Interviewer: What chemical problem does this site on ureidoglycolate hydrolase pose for a 65-residue minibinder?

The target sequence: MSIGSVRALVPTLQTQPLTPEGFAPYGQVIAVPSNPSTSGVSANQGTATRINYVARVDNLRPDSAKANMCVFRSIPRAMPFEMKLIERHLYSTQAFIPMSAESKRYLVIVARNGADDRPDLTTLAAFIATNTQGISYDAGCWHHPMVALDYATDFAVLVHEDNTSDDCHVVDIEPSIMIHTE

The starting binder: PSERDARIADPLLLIIADLVNKGRYKEAKIYVDELAKYDPEVYKLVLRQYEFIKKNGFKLLARYD

Co-folded model of the target and the binder:
Amino acid sequence: MSIGSVRALVPTLQTQPLTPEGFAPYGQVIAVPSNPSTSGVSANQGTATRINYVARVDNLRPDSAKANMCVFRSIPRAMPFEMKLIERHLYSTQAFIPMSAESKRYLVIVARNGADDRPDLTTLAAFIATNTQGISYDAGCWHHPMVALDYATDFAVLVHEDNTSDDCHVVDIEPSIMIHTE
Amino acid sequence: PSERDARIADPLLLIIADLVNKGRYKEAKIYVDELAKYDPEVYKLVLRQYEFIKKNGFKLLARYD
Repeated sequence: MSIGSVRALVPTLQTQPLTPEGFAPYGQVIAVPSNPSTSGVSANQGTATRINYVARVDNLRPDSAKANMCVFRSIPRAMPFEMKLIERHLYSTQAFIPMSAESKRYLVIVARNGADDRPDLTTLAAFIATNTQGISYDAGCWHHPMVALDYATDFAVLVHEDNTSDDCHVVDIEPSIMIHTE
Repeated sequence: PSERDARIADPLLLIIADLVNKGRYKEAKIYVDELAKYDPEVYKLVLRQYEFIKKNGFKLLARYD
């Protein structure tokens, strides 16, 4: 028995509920706001409320990148979750809107860019979202690919791409960081 | 490391984790440095992890293997 041969101080990060306020440094939450009657406008002769501009949709390469509406199917992962990498889309926002009736929760992991043009891990945050909440990452926001937690989850995704390496930049996170809910 | 040295290093890791999680970094560092006496290879790893955790504000777990 090799007692203590591989003993480590494992960095951990506790999740928090997804809220627009907590997510604001990284992007926007796509959901019905807490007071829809004051945030929206009446439509369809009073039978609907429209809440405009809940998220930005930006294409920072308008001459070459095209909008891509696609579907992302995420296989569920267990908690605690070991995060080993993070990515960004430097020239586009990216929206994710859950479409699965069975899904309940998904995990959103984000960080801001640091002065060294790498993820600023002091800003690393992990959010538990419900299936009534979508998100949009600001262009250049560091994020882990979407992680479903309970059931396989399909997302509608909107992102602008030109099929070059500038569509997505990935960095490894070493040491890995354990994400946990409690 | 000897079996005796491993038995001493394991409690040090638990003490380090507890102190770091309480924000008592100066005290934790004393125990990180003590690891060098018992397991120099674990010391090198733990020192690097300690600095990473302290710099970025993470909480930590002591994990065996």

Designer: The binder has to satisfy the backbone hydrogen bonds of a target strand, Arg7 to Thr12, while accommodating its mix of charged, polar and greasy side chains. It starts by pairing a strand of its own with that one and bringing two helices alongside. All structures and outcomes here are computed, not measured, and may be mistaken.

Interviewer: What happens with isoleucine in place of Leu13 and histidine in place of Asn56?

Designer: Predicted binding is weaker. In the starting binder, Leu13 in the first helix rests against target Arg7, and Asn56 in the third meets target Leu121. The mutant has no reliable modelled pose, and the two effects cannot be separated. The start remains the working design.

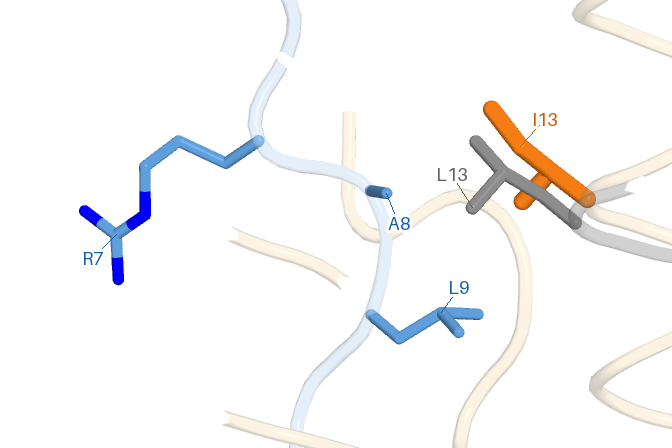
Isoleucine (orange) in place of binder Leu13 (gray), with target Arg7, Ala8 and Leu9 in blue. Only one of the repeated predictions is pictured each time, with dashes for its possible hydrogen bonds; some don't hold up in repeat predictions, and the text doesn't count them.

Interviewer: And histidine in place of Gln49, with serine in place of Leu61?

Designer: The pair is predicted to boost binding, and both carry forward. In the third helix, His49 keeps glutamine's hydrogen bond to the backbone of target Leu9, but leans on target Pro175 instead of Leu9. In the binder's strand, Ser61 preserves the backbone pairing with target Val10 and adds contact with Thr12. Either mutation could be responsible.

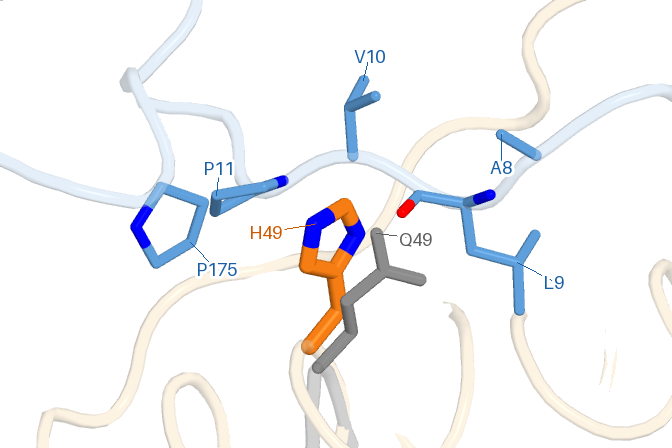
Histidine in place of binder Gln49, with target Leu9, Val10, Pro11 and Pro175.

Interviewer: What about asparagine in place of Leu60?

Designer: Predicted binding is greatly reduced, so leucine stays. From the binder's strand it covers target Leu9 and Val10, whereas the mutant cannot be placed with confidence. Asparagine is similar in size but polar, and burying its amide against those hydrocarbon side chains is probably costly.

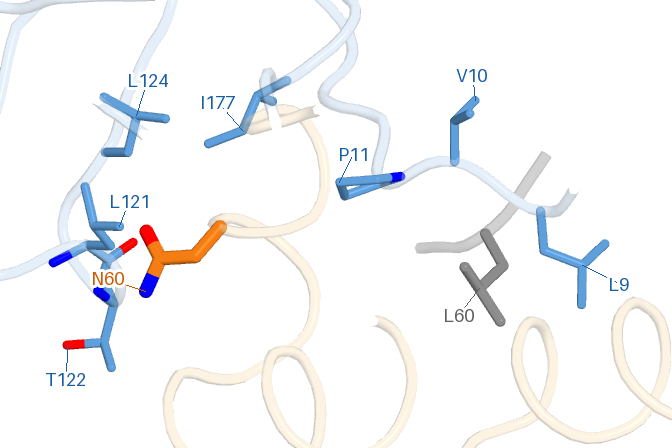
Asparagine in place of binder Leu60, overlaid on the working design's pose, with target Leu9, Val10 and Pro11.

Interviewer: How do valine in place of Phe52 and threonine in place of Lys59 fare?

Designer: They are predicted to diminish binding, and neither is kept. Phe52 reaches from the third helix to target Pro11, Leu121, Pro175 and Ile177; valine reaches only Pro175. Thr59 retains the strand's backbone bond to target Thr12 and adds further hydrogen bonds there. Lost hydrophobic coverage plausibly outweighs that addition, though neither mutation appears alone.

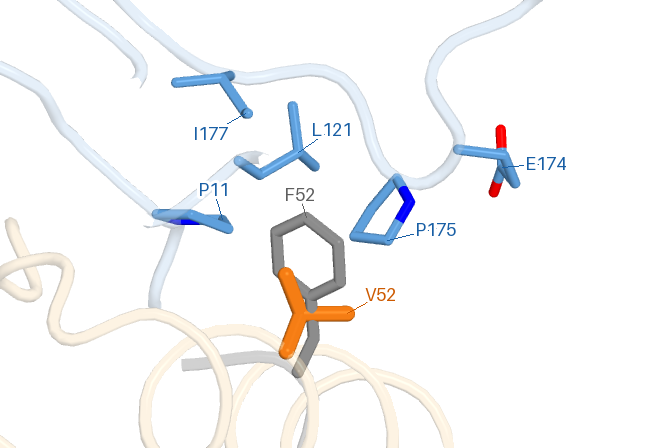
Valine in place of binder Phe52, with target Pro11, Leu121, Pro175 and Ile177.

Interviewer: And leucine in place of Phe58?

Designer: Predicted binding is stronger, and Leu58 joins the working design. In the loop before the binder's strand, phenylalanine touches target Pro11, Leu121, Leu124 and Ile177, while leucine touches only Ile177. The contacts alone do not explain the gain. Perhaps the smaller side chain lets the loop settle more comfortably.

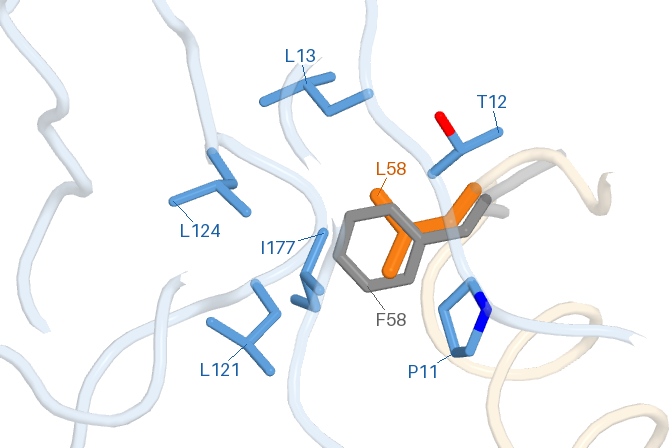
Leucine in place of binder Phe58, with target Pro11, Leu121, Leu124 and Ile177.

Interviewer: What does aspartate in place of Leu13 do?

Designer: It is predicted to diminish binding sharply and is dropped. Binder Leu13 now lies against target Val6 and Leu9, and aspartate keeps only Leu9. The strand pairing also rearranges: binder Ser61 and Ala62 gain backbone bonds to target Leu9 and Ala8, while binder Arg63 loses its bond to Arg7. A carboxylate is probably hard to accommodate on this greasy surface.

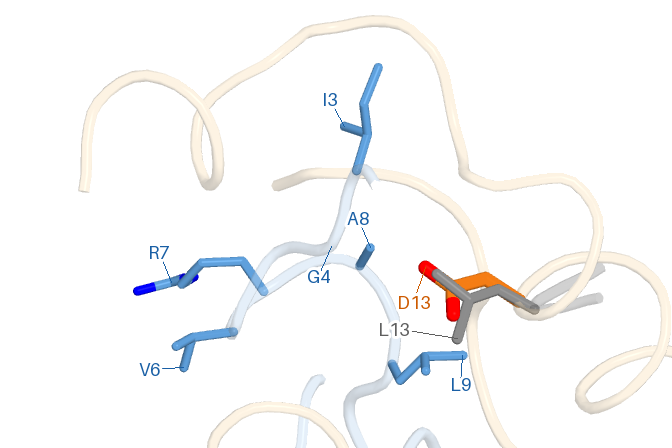
Aspartate in place of binder Leu13, with target Val6, Arg7 and Leu9.

Interviewer: Suppose we put aspartate in place of both Asn56 and Arg63?

Designer: Predicted binding is far weaker, and both are set aside. Asn56 adjoins target Leu121, while Arg63 in the strand pairs with the backbone of target Arg7 and Ala8 and touches Ala8 and Val10. No trustworthy pose emerges for the mutant. Negative charge near nonpolar groups may hurt, as may aspartate's low strand propensity, but the blame cannot be divided.

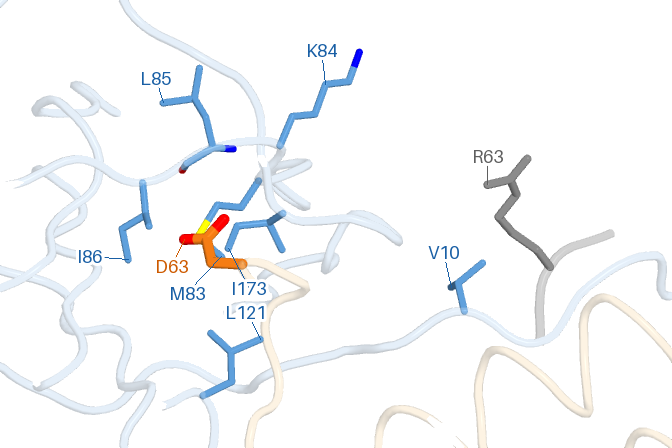
Aspartate in place of binder Arg63, overlaid on the working design's pose, with target residues including Val10, Lys84 and Leu85.

Interviewer: What about valine in place of Ile16?

Designer: Predicted binding is reduced, so isoleucine remains. Both residues reach target Leu9 from the first helix, leaving no lost contact to point to. Valine has one less carbon and may fill the space less snugly.

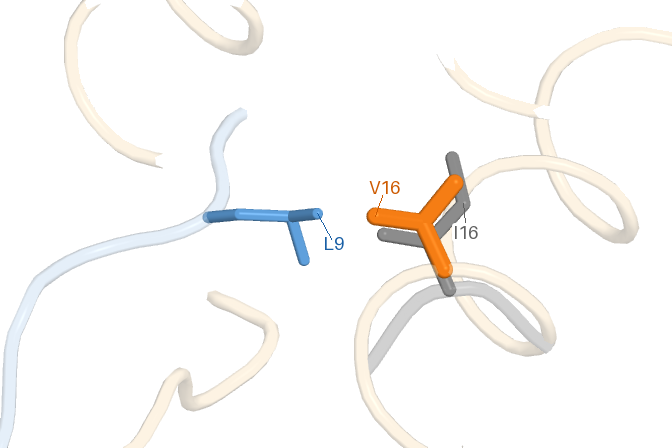
Valine in place of binder Ile16, with target Leu9.

Interviewer: And histidine in place of Asn56, on its own?

Designer: This mutant is predicted to bind more weakly, and Asn56 stays. Either side chain meets target Leu121, but elsewhere binder Asp65 loses a salt bridge to target Arg7. The bulkier ring may shift how the binder sits. Histidine could therefore account for some of the first mutant's loss, although the surrounding sequence now differs.

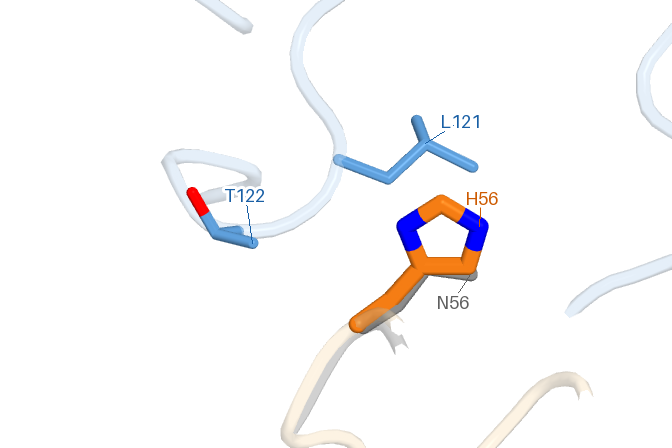
Histidine in place of binder Asn56, with target Leu121 and Thr122.

Interviewer: How does glutamate in place of Ala17 compare?

Designer: Predicted binding is essentially unchanged, and the working design keeps alanine. Ala17 in the first helix sits against target Leu9; glutamate only grazes it, while binder His49 gains contact with target Val10. The flexible side chain may carry its charge toward water.

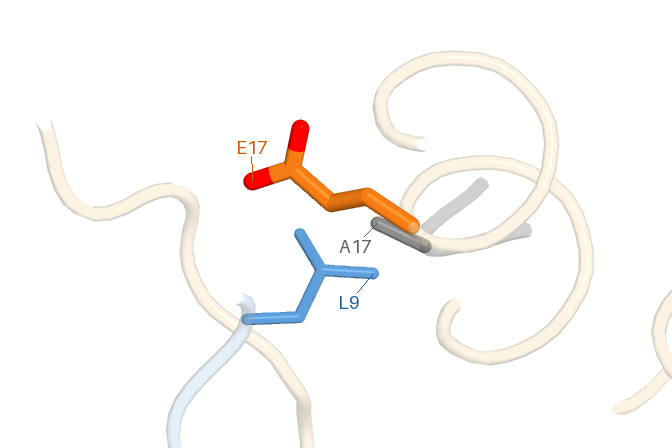
Glutamate in place of binder Ala17, with target Leu9.

Interviewer: What of serine in place of Asp10, with valine in place of Arg63?

Designer: Predicted binding is greatly improved, and both are adopted. In the first helix, Asp10 touches target Ser5 and Val6; serine still touches Ser5 and hydrogen-bonds to the Val6 backbone. Val63 preserves arginine's backbone pairing and contacts, and also lies against target Arg7. Binder Leu13 and Ser61 pick up target Arg7 and Thr12, respectively. Valine favors strands and removes a positive charge near Arg7, which might complement serine's new bond.

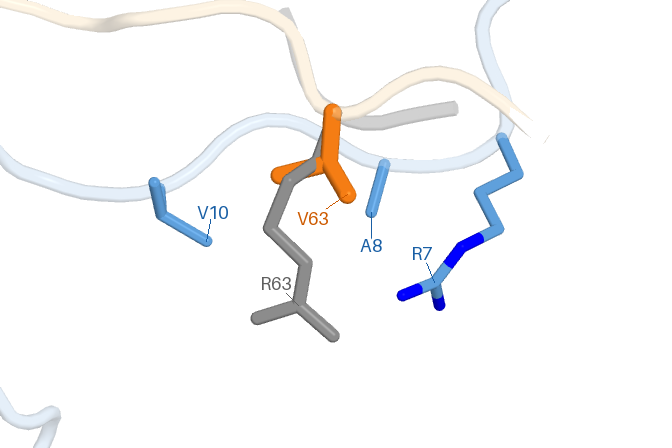
Valine in place of binder Arg63, with target Arg7, Ala8 and Val10.

Interviewer: What if aspartate goes back in place of Ser10?

Designer: That is predicted to diminish binding, so serine stays. Aspartate still touches target Ser5 but gives up the hydrogen bond to Val6. Binder Leu13 also loses target Arg7, and binder Ala62 loses Val6. This reversal isolates a contribution from serine, probably through its hydroxyl securing the target's backbone.

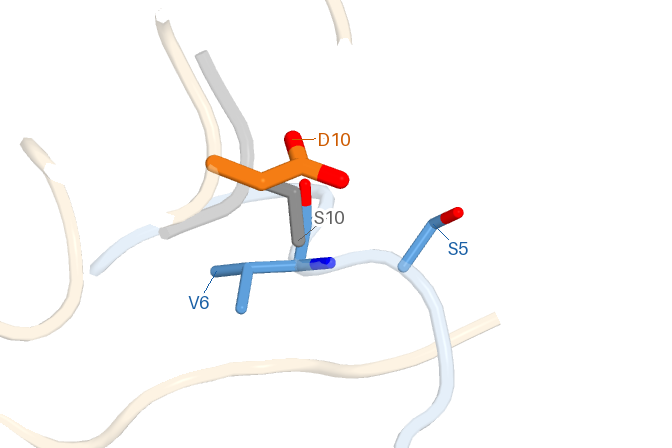
Aspartate in place of binder Ser10, with target Ser5 and Val6.

Interviewer: And isoleucine in place of Ala17, with methionine in place of Leu58?

Designer: Predicted binding is much weaker, and neither carries forward. Ile17 meets target Leu9 as alanine does, while Met58 extends beyond target Ile177 to Leu121 and Leu124. Phenylalanine at 58 also reaches those leucines and ranks below leucine, so that extra reach may be unhelpful. Crowding by the branched isoleucine is another possibility.

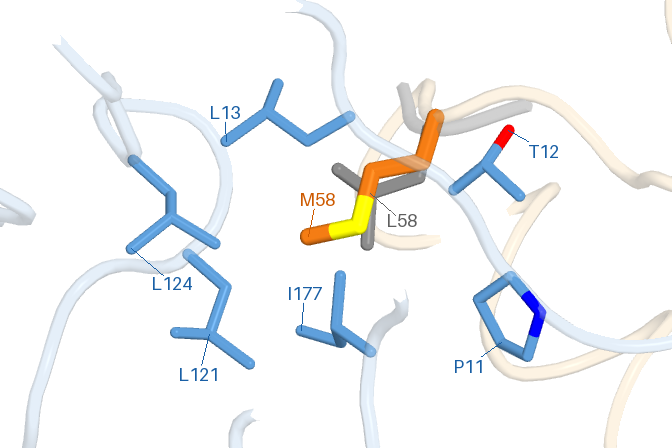
Methionine in place of binder Leu58, with target Leu121, Leu124 and Ile177.

Interviewer: How about methionine in place of Ser10 and leucine in place of Ala62?

Designer: Together they are predicted to diminish binding severely, and are discarded. Met10 touches target Val6 but lacks serine's hydrogen bond and Ser5 contact. In the strand, Leu62 reaches target Leu9 as well as Val6. Meanwhile binder Leu13, Leu14 and Ala17 lose target Arg7, Val6 and Leu9, respectively, suggesting that added bulk at one or both sites pushes the first helix away.

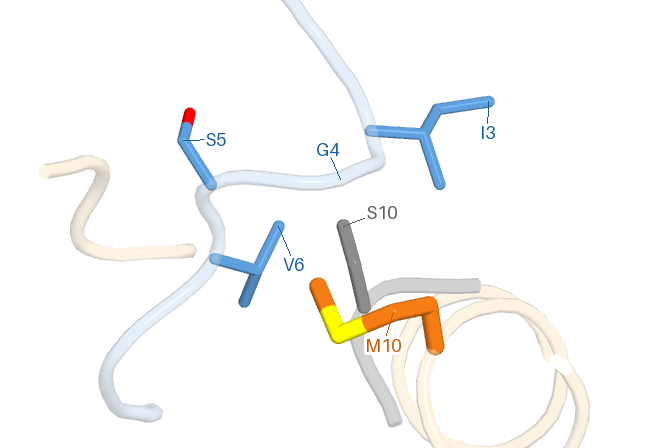
Methionine in place of binder Ser10, with target Ile3, Gly4, Ser5 and Val6.

Interviewer: What follows from isoleucine in place of His49 and tyrosine in place of Ser61?

Designer: Predicted binding is reduced, leaving the working design as it is. Ile49 retains contact with target Pro11 and Pro175, but its side chain cannot hydrogen-bond to the Leu9 backbone. Tyr61 keeps the strand pairing and covers target Val10 as well as Thr12, while binder Leu60 loses Val10 and binder Ala17 loses Leu9. The missing bond, the large ring or both could be the cause.

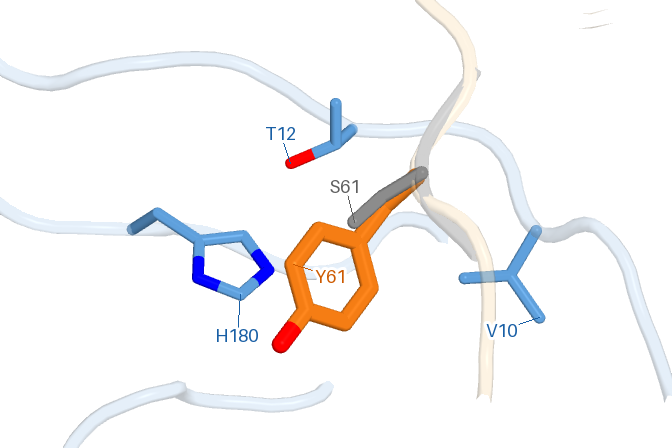
Tyrosine in place of binder Ser61, with target Val10, Thr12 and His180.

Interviewer: And serine in place of Ala17?

Designer: Predicted binding stays about level, and alanine is retained. Both small side chains touch target Leu9. Taken with glutamate, this suggests that the position tolerates polarity without profiting from it.

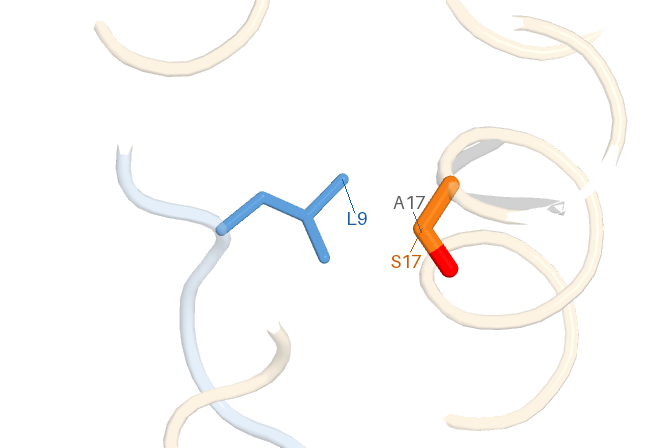
Serine in place of binder Ala17, with target Leu9.

Interviewer: What does threonine in place of Val46 do?

Designer: It is predicted to boost binding and enters the working design. Valine in the third helix rests on target Leu9, which threonine hardly brushes. However, binder Arg48 gains a salt bridge to target Glu174, and binder His49 gains contact with target Val10. Exchanging a methyl for a hydroxyl may let the helix shift, making the benefit indirect.

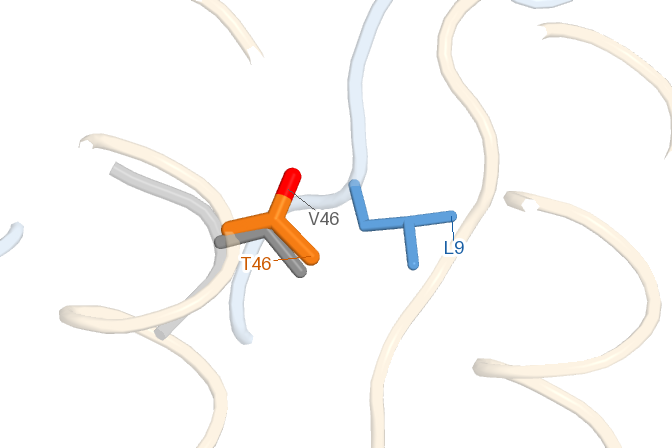
Threonine in place of binder Val46, with target Leu9.

Interviewer: And valine in place of Leu14?

Designer: There is no appreciable change in predicted binding, so leucine stays. Either residue reaches target Val6 from the first helix, and the shorter hydrophobic group apparently suffices.

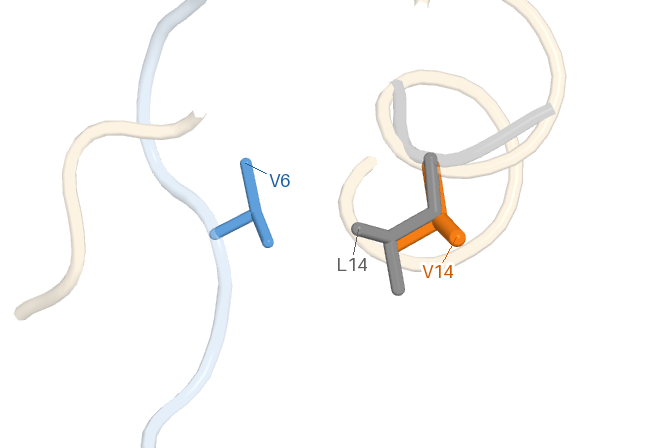
Valine in place of binder Leu14, with target Val6.

Interviewer: Which design ranks best overall?

Designer: The one carrying Ser10, Thr46, His49, Leu58, Ser61 and Val63. Its predicted binding is far stronger than the start's, and its interface is modelled with confidence.

Its sequence: PSERDARIASPLLLIIADLVNKGRYKEAKIYVDELAKYDPEVYKLTLRHYEFIKKNGLKLSAVYD

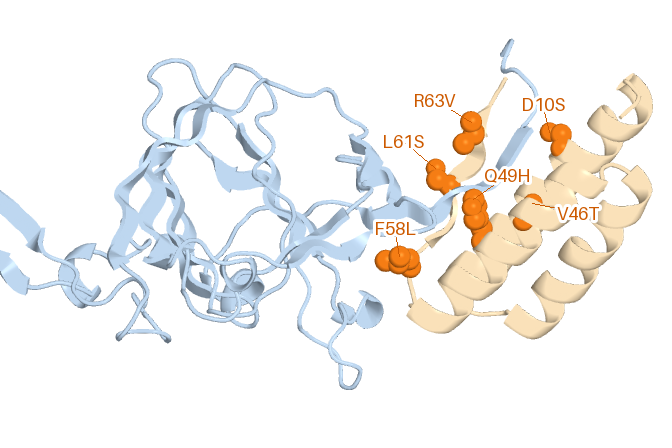
The whole final complex, with the target pale blue, the binder pale orange and side chains that differ from the start as orange spheres.

Interviewer: So what does this target want from a binder?

Designer: The predictions favor a binder strand, residues 59 to 63, paired with the target's backbone from Arg7 to Thr12 and supported by hydrophobic side chains. Binder Leu13, Ile16 and Leu60 gather around target Leu9, and the ring of binder Phe52 spans target Pro11, Leu121, Pro175 and Ile177. Leucine is preferred over phenylalanine at 58, so touching more residues is not always better.

They also favor well-placed polar groups on the binder: serine at 10 to bond with the target's backbone, threonine at 46, and asparagine over histidine at 56. Hydrogen-bonding His49, small Ser61 and strand-friendly Val63 belong to the best combination, though each enters with a partner mutation. Positions 14 and 17 allow some latitude.

The clearest things to avoid are aspartate at 13 and asparagine at 60, which put polar groups against the target's hydrophobic strand. With less certainty about individual causes, the predictions also discourage aspartates at 56 and 63 together, a small residue at 52, and extra bulk at 10, 61 or 62.